The starting design is a 67-residue minibinder modelled against a bacterial adenosylcobinamide kinase. All structures and effects on binding described here come from computational prediction, and none from measurement at the bench.

Target sequence: MASSLFILGGARSGKSRFAVAGLSARARVVYIATAEPGDEDMAARIARHQAERPPHWSTVEAPLDLVPRLSEALGAADTVVVDCLTLWVANLLLRGESDEAILKQADAVAALLVAPAAEVRVVSNETGLGVHPPTADGLRFRDALGLVNQRIAAAAARVVLMVAGLPHMVKDTPSRSVLGGPSLQAP

Starting binder sequence: GRVSPAERRRRYRLALNIALYILELFDDDDIGLGVEFDAEGNIHSIKLTSKSPFAARRTLERMLRAL

In silico complex, binder last:
């Protein structure tokens, strides 16, 4: 029975490591990266790490088009990992999308997390407990990300906050046949 | 596109300020962030760079001061 996990954390919290922890060597994993390499040395590092992954993993770059790429991946994989919403929201703002348009896309992501077609893990930053950004631009970004995080957390079955490498369960919705039943999915 | 020089400068400032903030949120050891501009000066996206976070911060701050 497939479930959704939303992983929040601050800097150096271990959130990205946790997102890929415990995956079976036999699992078909699609890793969706919301950032692309910006230089040849970084591209080479990424290619080397990709070559060292288990044979059933693949990587998809989706700096902007997360919704269609996530939907496609859920139909093709045992587990999908999205790393991360932080950069995705930033990229959308830089492309000039309004807060309203960003939240509509977040709602589309959220819809894919309710009774998902495959195991899905989504990584984002918790920014509400950190230092206040010094600029209006930073504040706008922090606020937009916070609202996106609320939409995703409401849809995900489980939510963890990573604290010093340890997962703290914030939300744990029981997995039951009523929630996961194929023909009786609640309206 | 056809954005004014003033609007382009505002977009550059937005991108650099957001990248600087995200750099402090970044979870990785030796990966920096950069902002890539096309030949027309438009912004594409935030990119991962091989620079250390400290070097990336200095680069982004220098770019911001040059605006």
């Amino acid at each position: 029975m497939a479930s959704s996990l939303f992983i929040l954390g601050g800097a150096r919290s271990g959130k990205s490591r946790f997102a890929v922890a415990g995956l079976s060597a036999r699992a078909r994993v699609v890793y969706i990266a919301t950032a692309e390499p910006g230089d040849e040395d970084m591209a080479a590092r990424i290619a080397r790490h990709q070559a060292e992954r288990p044979p059933h993993w693949s990587t998809v770059e989706a700096p902007l088009d997360l919704v269609p790429r996530l939907s496609e991946a859920l139909g093709a994989a045992d587990t999908v990992v999205v790393d991360c919403l932080t950069l995705w929201v930033a990229n959308l703002l830089l492309r000039g999308e309004s807060d309203e348009a960003i939240l509509k896309q977040a709602d589309a992501v959220a819809a894919l997390l309710v009774a998902p077609a495959a195991e899905v893990r989504v990584v984002s930053n918790e920014t509400g407990l950190g230092v206040h950004p010094p600029t209006a631009d930073g504040l706008r970004f922090r606020d937009a990300l916070g609202l996106v995080n609320q939409r995703i957390a409401a849809a995900a079955a489980r939510v963890v906050l990573m604290v010093a490498g340890l997962p703290h369960m914030v939300k744990d919705t029981p997995s039951r046949s009523v929630l996961g039943g194929p023909s009786l999915q609640a309206p | 596109g056809r954005v004014s020089p003033a609007e382009r400068r505002r977009r550059y400032r937005l991108a650099l300020n957001i990248a600087l903030y995200i750099l402090e949120l970044f979870d990785d050891d030796d990966i920096g962030l950069g902002v890539e501009f096309d030949a027309e000066g438009n912004i594409h996206s935030i990119k991962l760079t091989s620079k250390s976070p400290f070097a990336a911060r200095r680069t982004l701050e220098r770019m911001l001061r040059a605006l």

The binder's first helix lays A15, I18, Y21 and I22 on a largely nonpolar target surface that includes L87, L94 and F141, with binder L14 and N17 beside target D137. The following loop brings binder D27 and D29 to the target segment from R12 to K15. Farther along, the binder's second strand runs beside target residues A35 to G38, pairing with their backbone through binder L48. This design is the first baseline, and a variant replaces the baseline only by ranking better.

The first variant carries the swap D29W in the binder's loop, and it ranks far worse. The aspartate forms a salt bridge with target R12, whereas the tryptophan finds no stable partner. Binder A15, I31 and I46 also lose packing against target L94, M42 and L87, respectively. A small acid probably suits this site because it pairs with the arginine, which a large neutral ring cannot do in the same way.

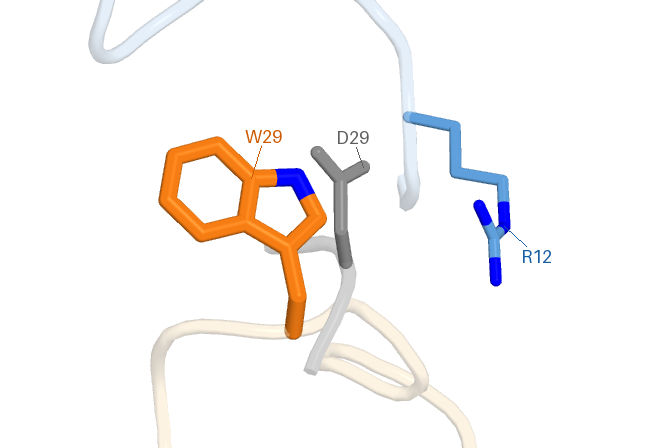
The D29W swap beside target R12, with the old side chain in gray, the new one in orange and the target residue in blue. Throughout, dashed lines are the polar contacts of just the one model drawn; the discussion ignores those that don't recur across predictions.

With L48P, in the second strand, predicted binding is essentially unchanged. The leucine rests against target A35 and M42 and makes backbone hydrogen bonds with target E36 and G38. Proline, which has no amide hydrogen to donate, keeps the contacts with A35 and G38 but gives up those with E36 and M42. New packing between binder T49 and target G38 may offset the loss. The baseline keeps its leucine.

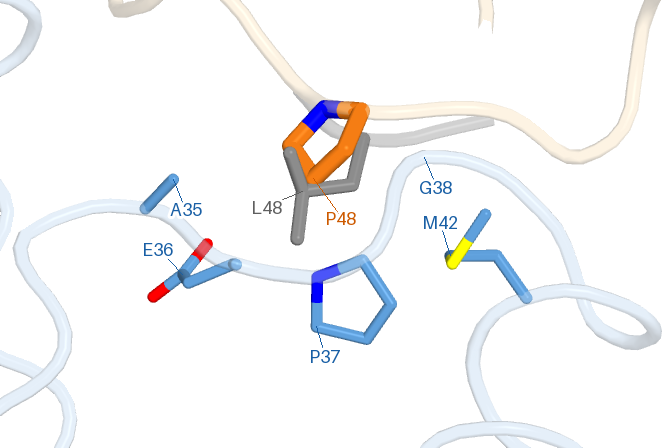
The L48P swap with target A35, E36, P37, G38 and M42.

The swap N17K, in the first helix, is expected to give a much weaker binder. The asparagine fits against target T135 and D137 and hydrogen-bonds to D137. Lysine might seem a natural partner for that aspartate, yet the variant cannot be placed reliably on the target. There are thus no new contacts to interpret, although the site may need a short polar group more than an opposite charge.

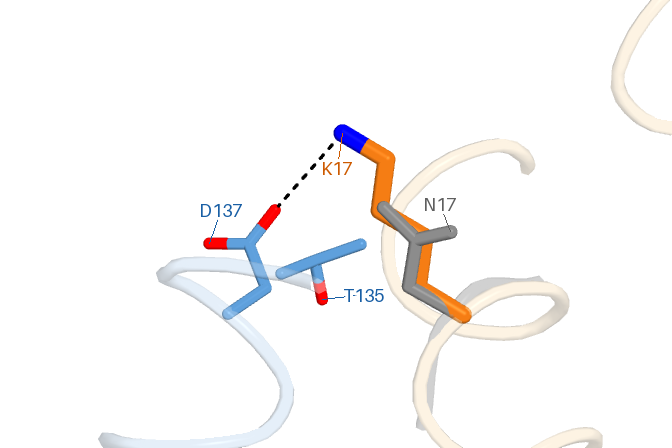
The N17K swap near target T135 and D137.

H44Y changes the second strand, and the variant ranks about level with the baseline. The histidine only grazes target R95, and the tyrosine makes similarly faint contact with target E36, L64 and R95. Neither ring appears to contribute much at this edge of the interface, and the swap is not kept.

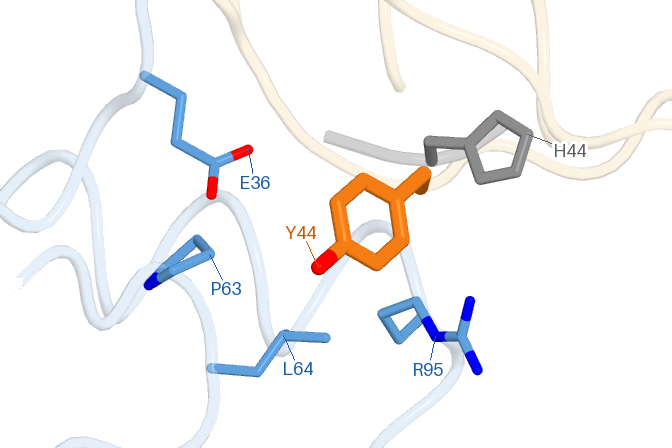
The H44Y swap with target E36, P63, L64 and R95.

F26M, in the loop just after the first helix, is predicted to stabilize the complex. The phenylalanine lies near target A11, R12 and L87 without engaging them closely. With methionine, the backbone at this position hydrogen-bonds to the backbone of R12, and binder D30 gains a salt bridge with target R45. Neither interaction uses the methionine side chain, which suggests that its flexibility helps indirectly by letting the loop settle. This variant becomes the baseline.

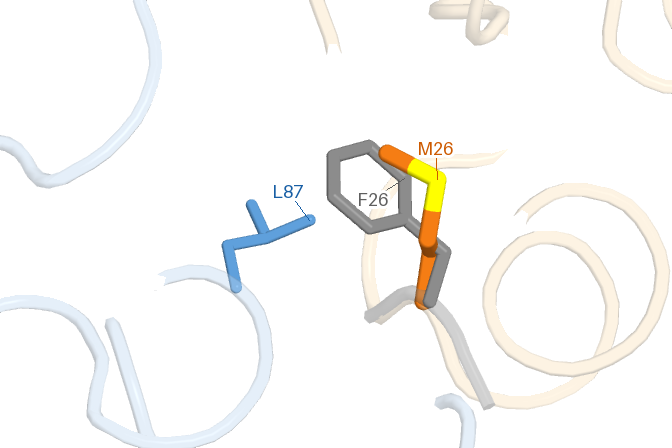
The F26M swap beside target L87.

The next variant combines Y21H in the first helix with I46L in the second strand, and predicted binding is reduced. Histidine retains the tyrosine's packing against target P133 and F141 but no longer reaches R142. Leucine retains the isoleucine's contact with target L94 and its backbone hydrogen bond to N91, but loses L87. Binder I22 also parts from target T86. Both swaps thin the packing, so the cost cannot be assigned to either alone.

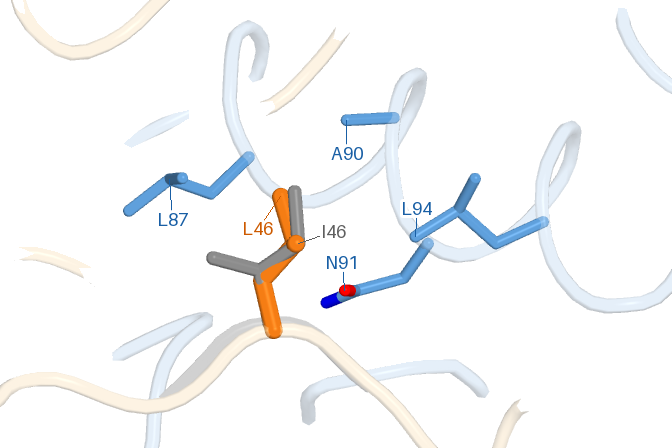
The I46L swap with target L87, A90, N91 and L94.

R13H and Y21V, both in the first helix, together give a variant that ranks worse. Where the arginine merely brushes target D137, the histidine hydrogen-bonds to it and lies against both it and T135. The valine touches target P133, G138 and F141 but lacks the tyrosine's contact with R142. The binder also shifts: L14 and A15 leave target L94 as I18 meets it, and N17 moves its hydrogen bond from target D137 to T135. Both variants that shorten Y21 lose R142 and rank worse, which hints that a long aromatic side chain matters, though neither isolates it.

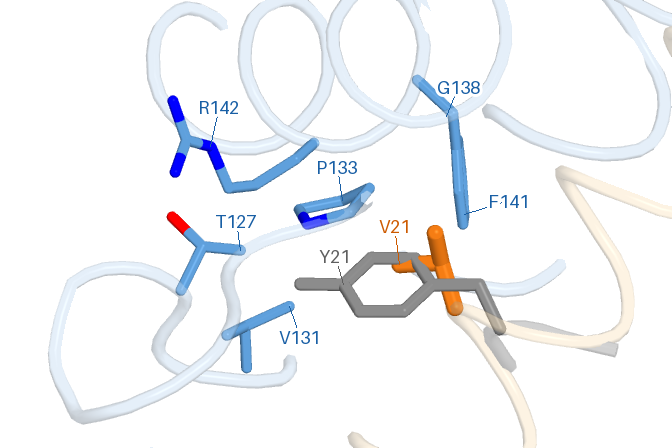
The Y21V swap with target T127, V131, P133, G138, F141 and R142.

H44D puts an acid in the second strand and is predicted to destabilize the complex severely. The baseline histidine makes only glancing contact with target E36, L64 and R95, yet with aspartate no dependable binding arrangement emerges. Losing such light contacts hardly explains the result. Since tyrosine is tolerated here, the negative charge may be responsible, perhaps through repulsion from target E36.

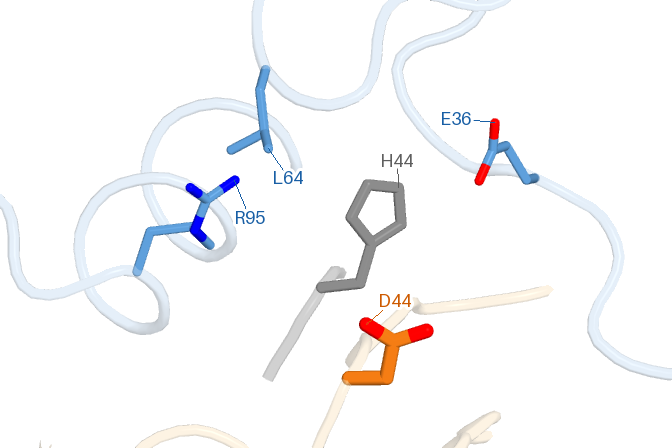
The H44D variant laid onto the baseline's pose, with target E36, L64 and R95.

The variant carrying I46K, on the same strand, is expected to be a far weaker binder. Isoleucine sits against target L87 and L94 while its backbone hydrogen-bonds to N91, and lysine holds none of these contacts. The surroundings rearrange too: binder M26 reaches target T86 and L87, while binder L14 and I22 lose target L94 and T86, respectively. The likely difficulty is that a pair of leucines offers a charged amine nothing in exchange for the water it must shed.

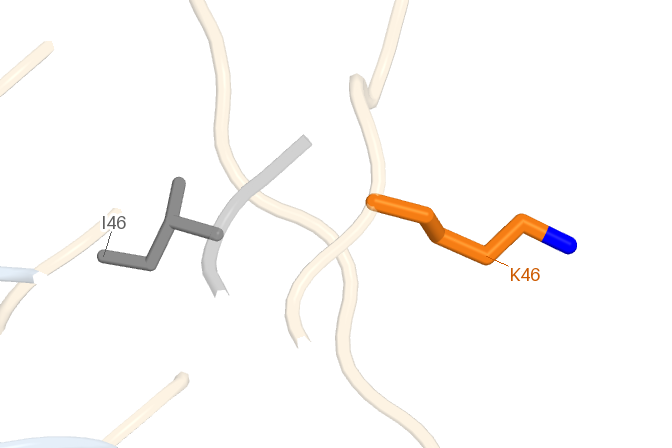
The I46K swap, with the baseline binder laid onto the variant's pose.

With D27L in the binder's loop, predicted binding is sharply reduced. The aspartate accepts hydrogen bonds from the backbone of target R12, S13, K15 and S16 and forms a salt bridge with K15. Backbone amides gathered around a lysine make a classic pocket for an anion. Leucine is similar in size but can use neither feature, and it only skims target A11 and R12. The binder shifts, and new contacts such as a backbone hydrogen bond between binder L25 and target A11 evidently fail to compensate.

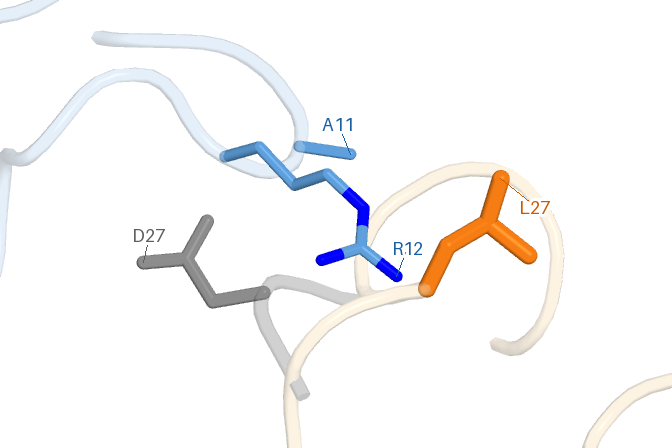
The D27L swap near target A11 and R12, with the baseline binder laid onto the variant's pose.

A variant pairing N17D in the first helix with M26I in the loop ranks far worse. In the baseline, N17 hydrogen-bonds to target D137 and the backbone of M26 to that of target R12, but the variant's position on the target is too uncertain for a comparison. Aspartate would place a negative charge next to D137, and the branched isoleucine could restrict the loop. Either may be responsible, although N17K has already shown position 17 to be sensitive.

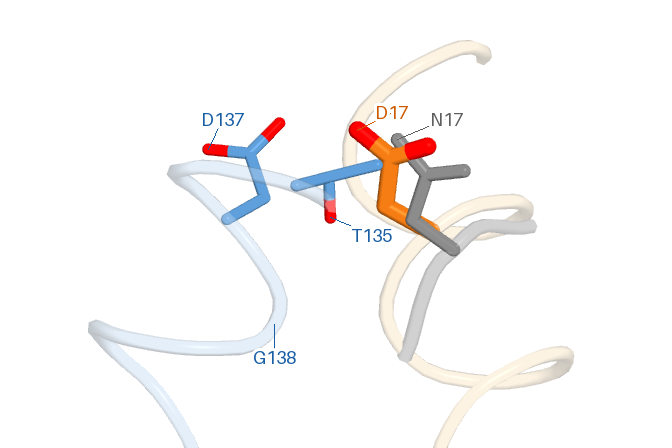
The N17D swap with target T135, D137 and G138.

L25Y at the end of the first helix, together with E36D in the binder's first strand, leaves predicted binding about the same. Tyrosine preserves the leucine's packing against target N125 and T127 and adds G10. It also hydrogen-bonds to the backbone of T127, while the backbone hydrogen bond to N125 disappears. Binder residue 36 loses only a marginal contact with target G38. The gains and losses may roughly cancel, and neither swap is carried forward.

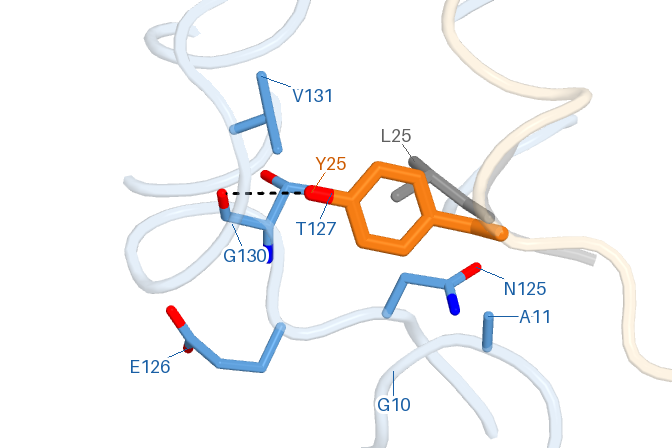
The L25Y swap among target residues including G10, N125 and T127.

L14R in the first helix and P53R in the second are together predicted to stabilize the complex. Leucine 14 lies against target L94 and D137. Arginine keeps both, reaches L93 and forms a salt bridge with D137, although it also approaches the like charge of target R140. Its hydrocarbon stem and charged tip seem well suited to this border between nonpolar and acidic surface. Elsewhere, binder I18 trades target L93 for D137, and binder D30 loses its salt bridge with target R45. Position 53 has no stable target contact before or after, so R14 is the more plausible contributor, but the swaps are not tested separately. Both enter the baseline.

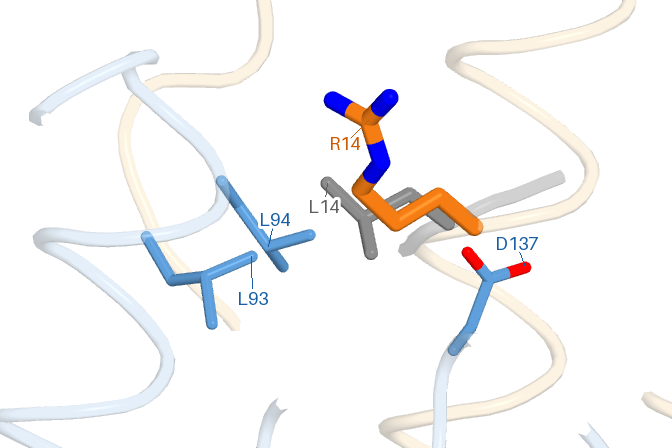
The L14R swap with target L93, L94 and D137.

E24D shortens an acidic side chain in the first helix, with no appreciable change in predicted binding. Glutamate and aspartate alike make only slight contact with target A11. The swap preserves the charge at a position that appears to do little at the interface, and the baseline retains E24.

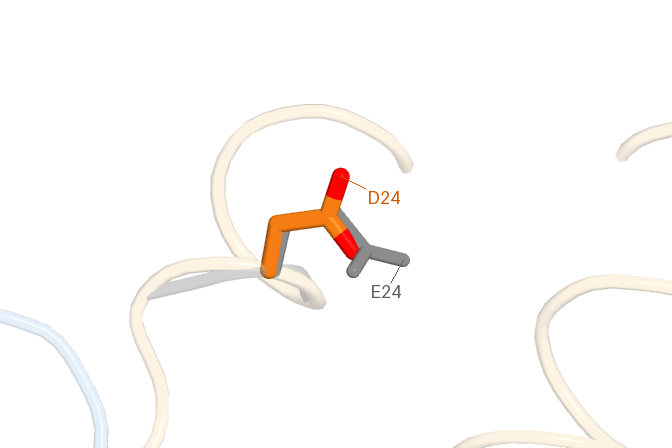
The E24D swap in the binder's first helix.

The variant with H44P, in the second strand, is expected to be a stronger binder and becomes the baseline. Histidine lightly touches target E36, P63 and L64, and proline just as lightly touches L94. Next door, binder I43 moves from target L94 to R95, and binder S45 loses its packing against target P63 and N91. These contacts do not account for the improvement. Proline may hold the backbone in a useful shape, while avoiding the charge that aspartate brings to this position.

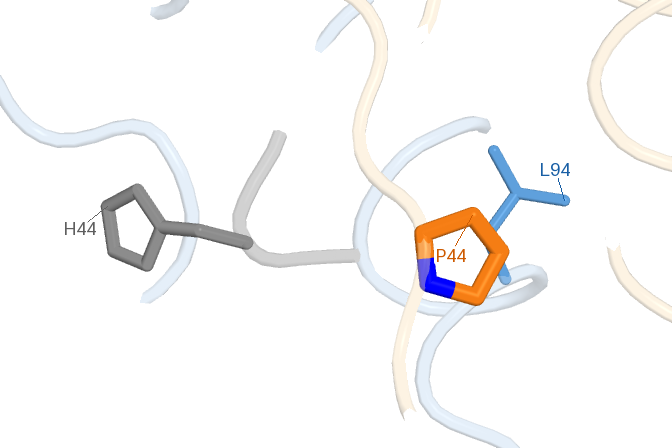
The H44P swap near target L94, with the previous binder laid onto the variant's pose.

This last baseline is the best design of the series. It carries L14R, F26M, H44P and P53R, ranks far better than the start, and has a confidently predicted interface.

Final binder sequence: GRVSPAERRRRYRRALNIALYILELMDDDDIGLGVEFDAEGNIPSIKLTSKSRFAARRTLERMLRAL

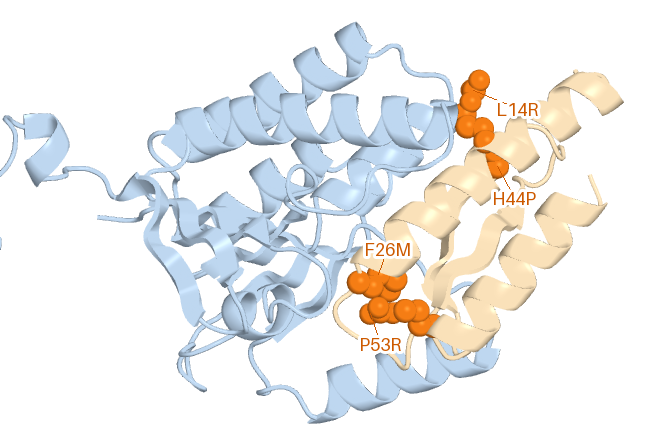
The whole final complex, with the target in pale blue, the binder in pale orange and the side chains introduced by L14R, F26M, H44P and P53R as orange spheres.

Against this target, the predictions favor a binder with an acidic loop. Binder D27 fills the amide-lined pocket from target R12 to S16 and pairs with K15, while binder D29 pairs with target R12. A nonpolar replacement is very costly at either position. Methionine is preferred to phenylalanine at binder position 26, apparently for its effect on the loop.

Along the first helix, the predictions favor a short, neutral hydrogen-bonding residue at binder position 17, facing target D137. Arginine at 14 and tyrosine at 21 also appear preferable, though that evidence comes from paired swaps. Binder I18, I22 and I46 cover the nonpolar patch of target L87, L94 and F141, and position 46 in particular calls for a hydrophobic side chain.

The second strand pairs with the target's backbone, tolerates proline at binder position 48 and ranks best with proline at 44. Binder positions 24 and 25 accept the replacements tried. The main predicted hazards are removing the loop's acids and adding charge where the target does not accommodate it, as with lysine at binder position 17 or 46, or aspartate at 44.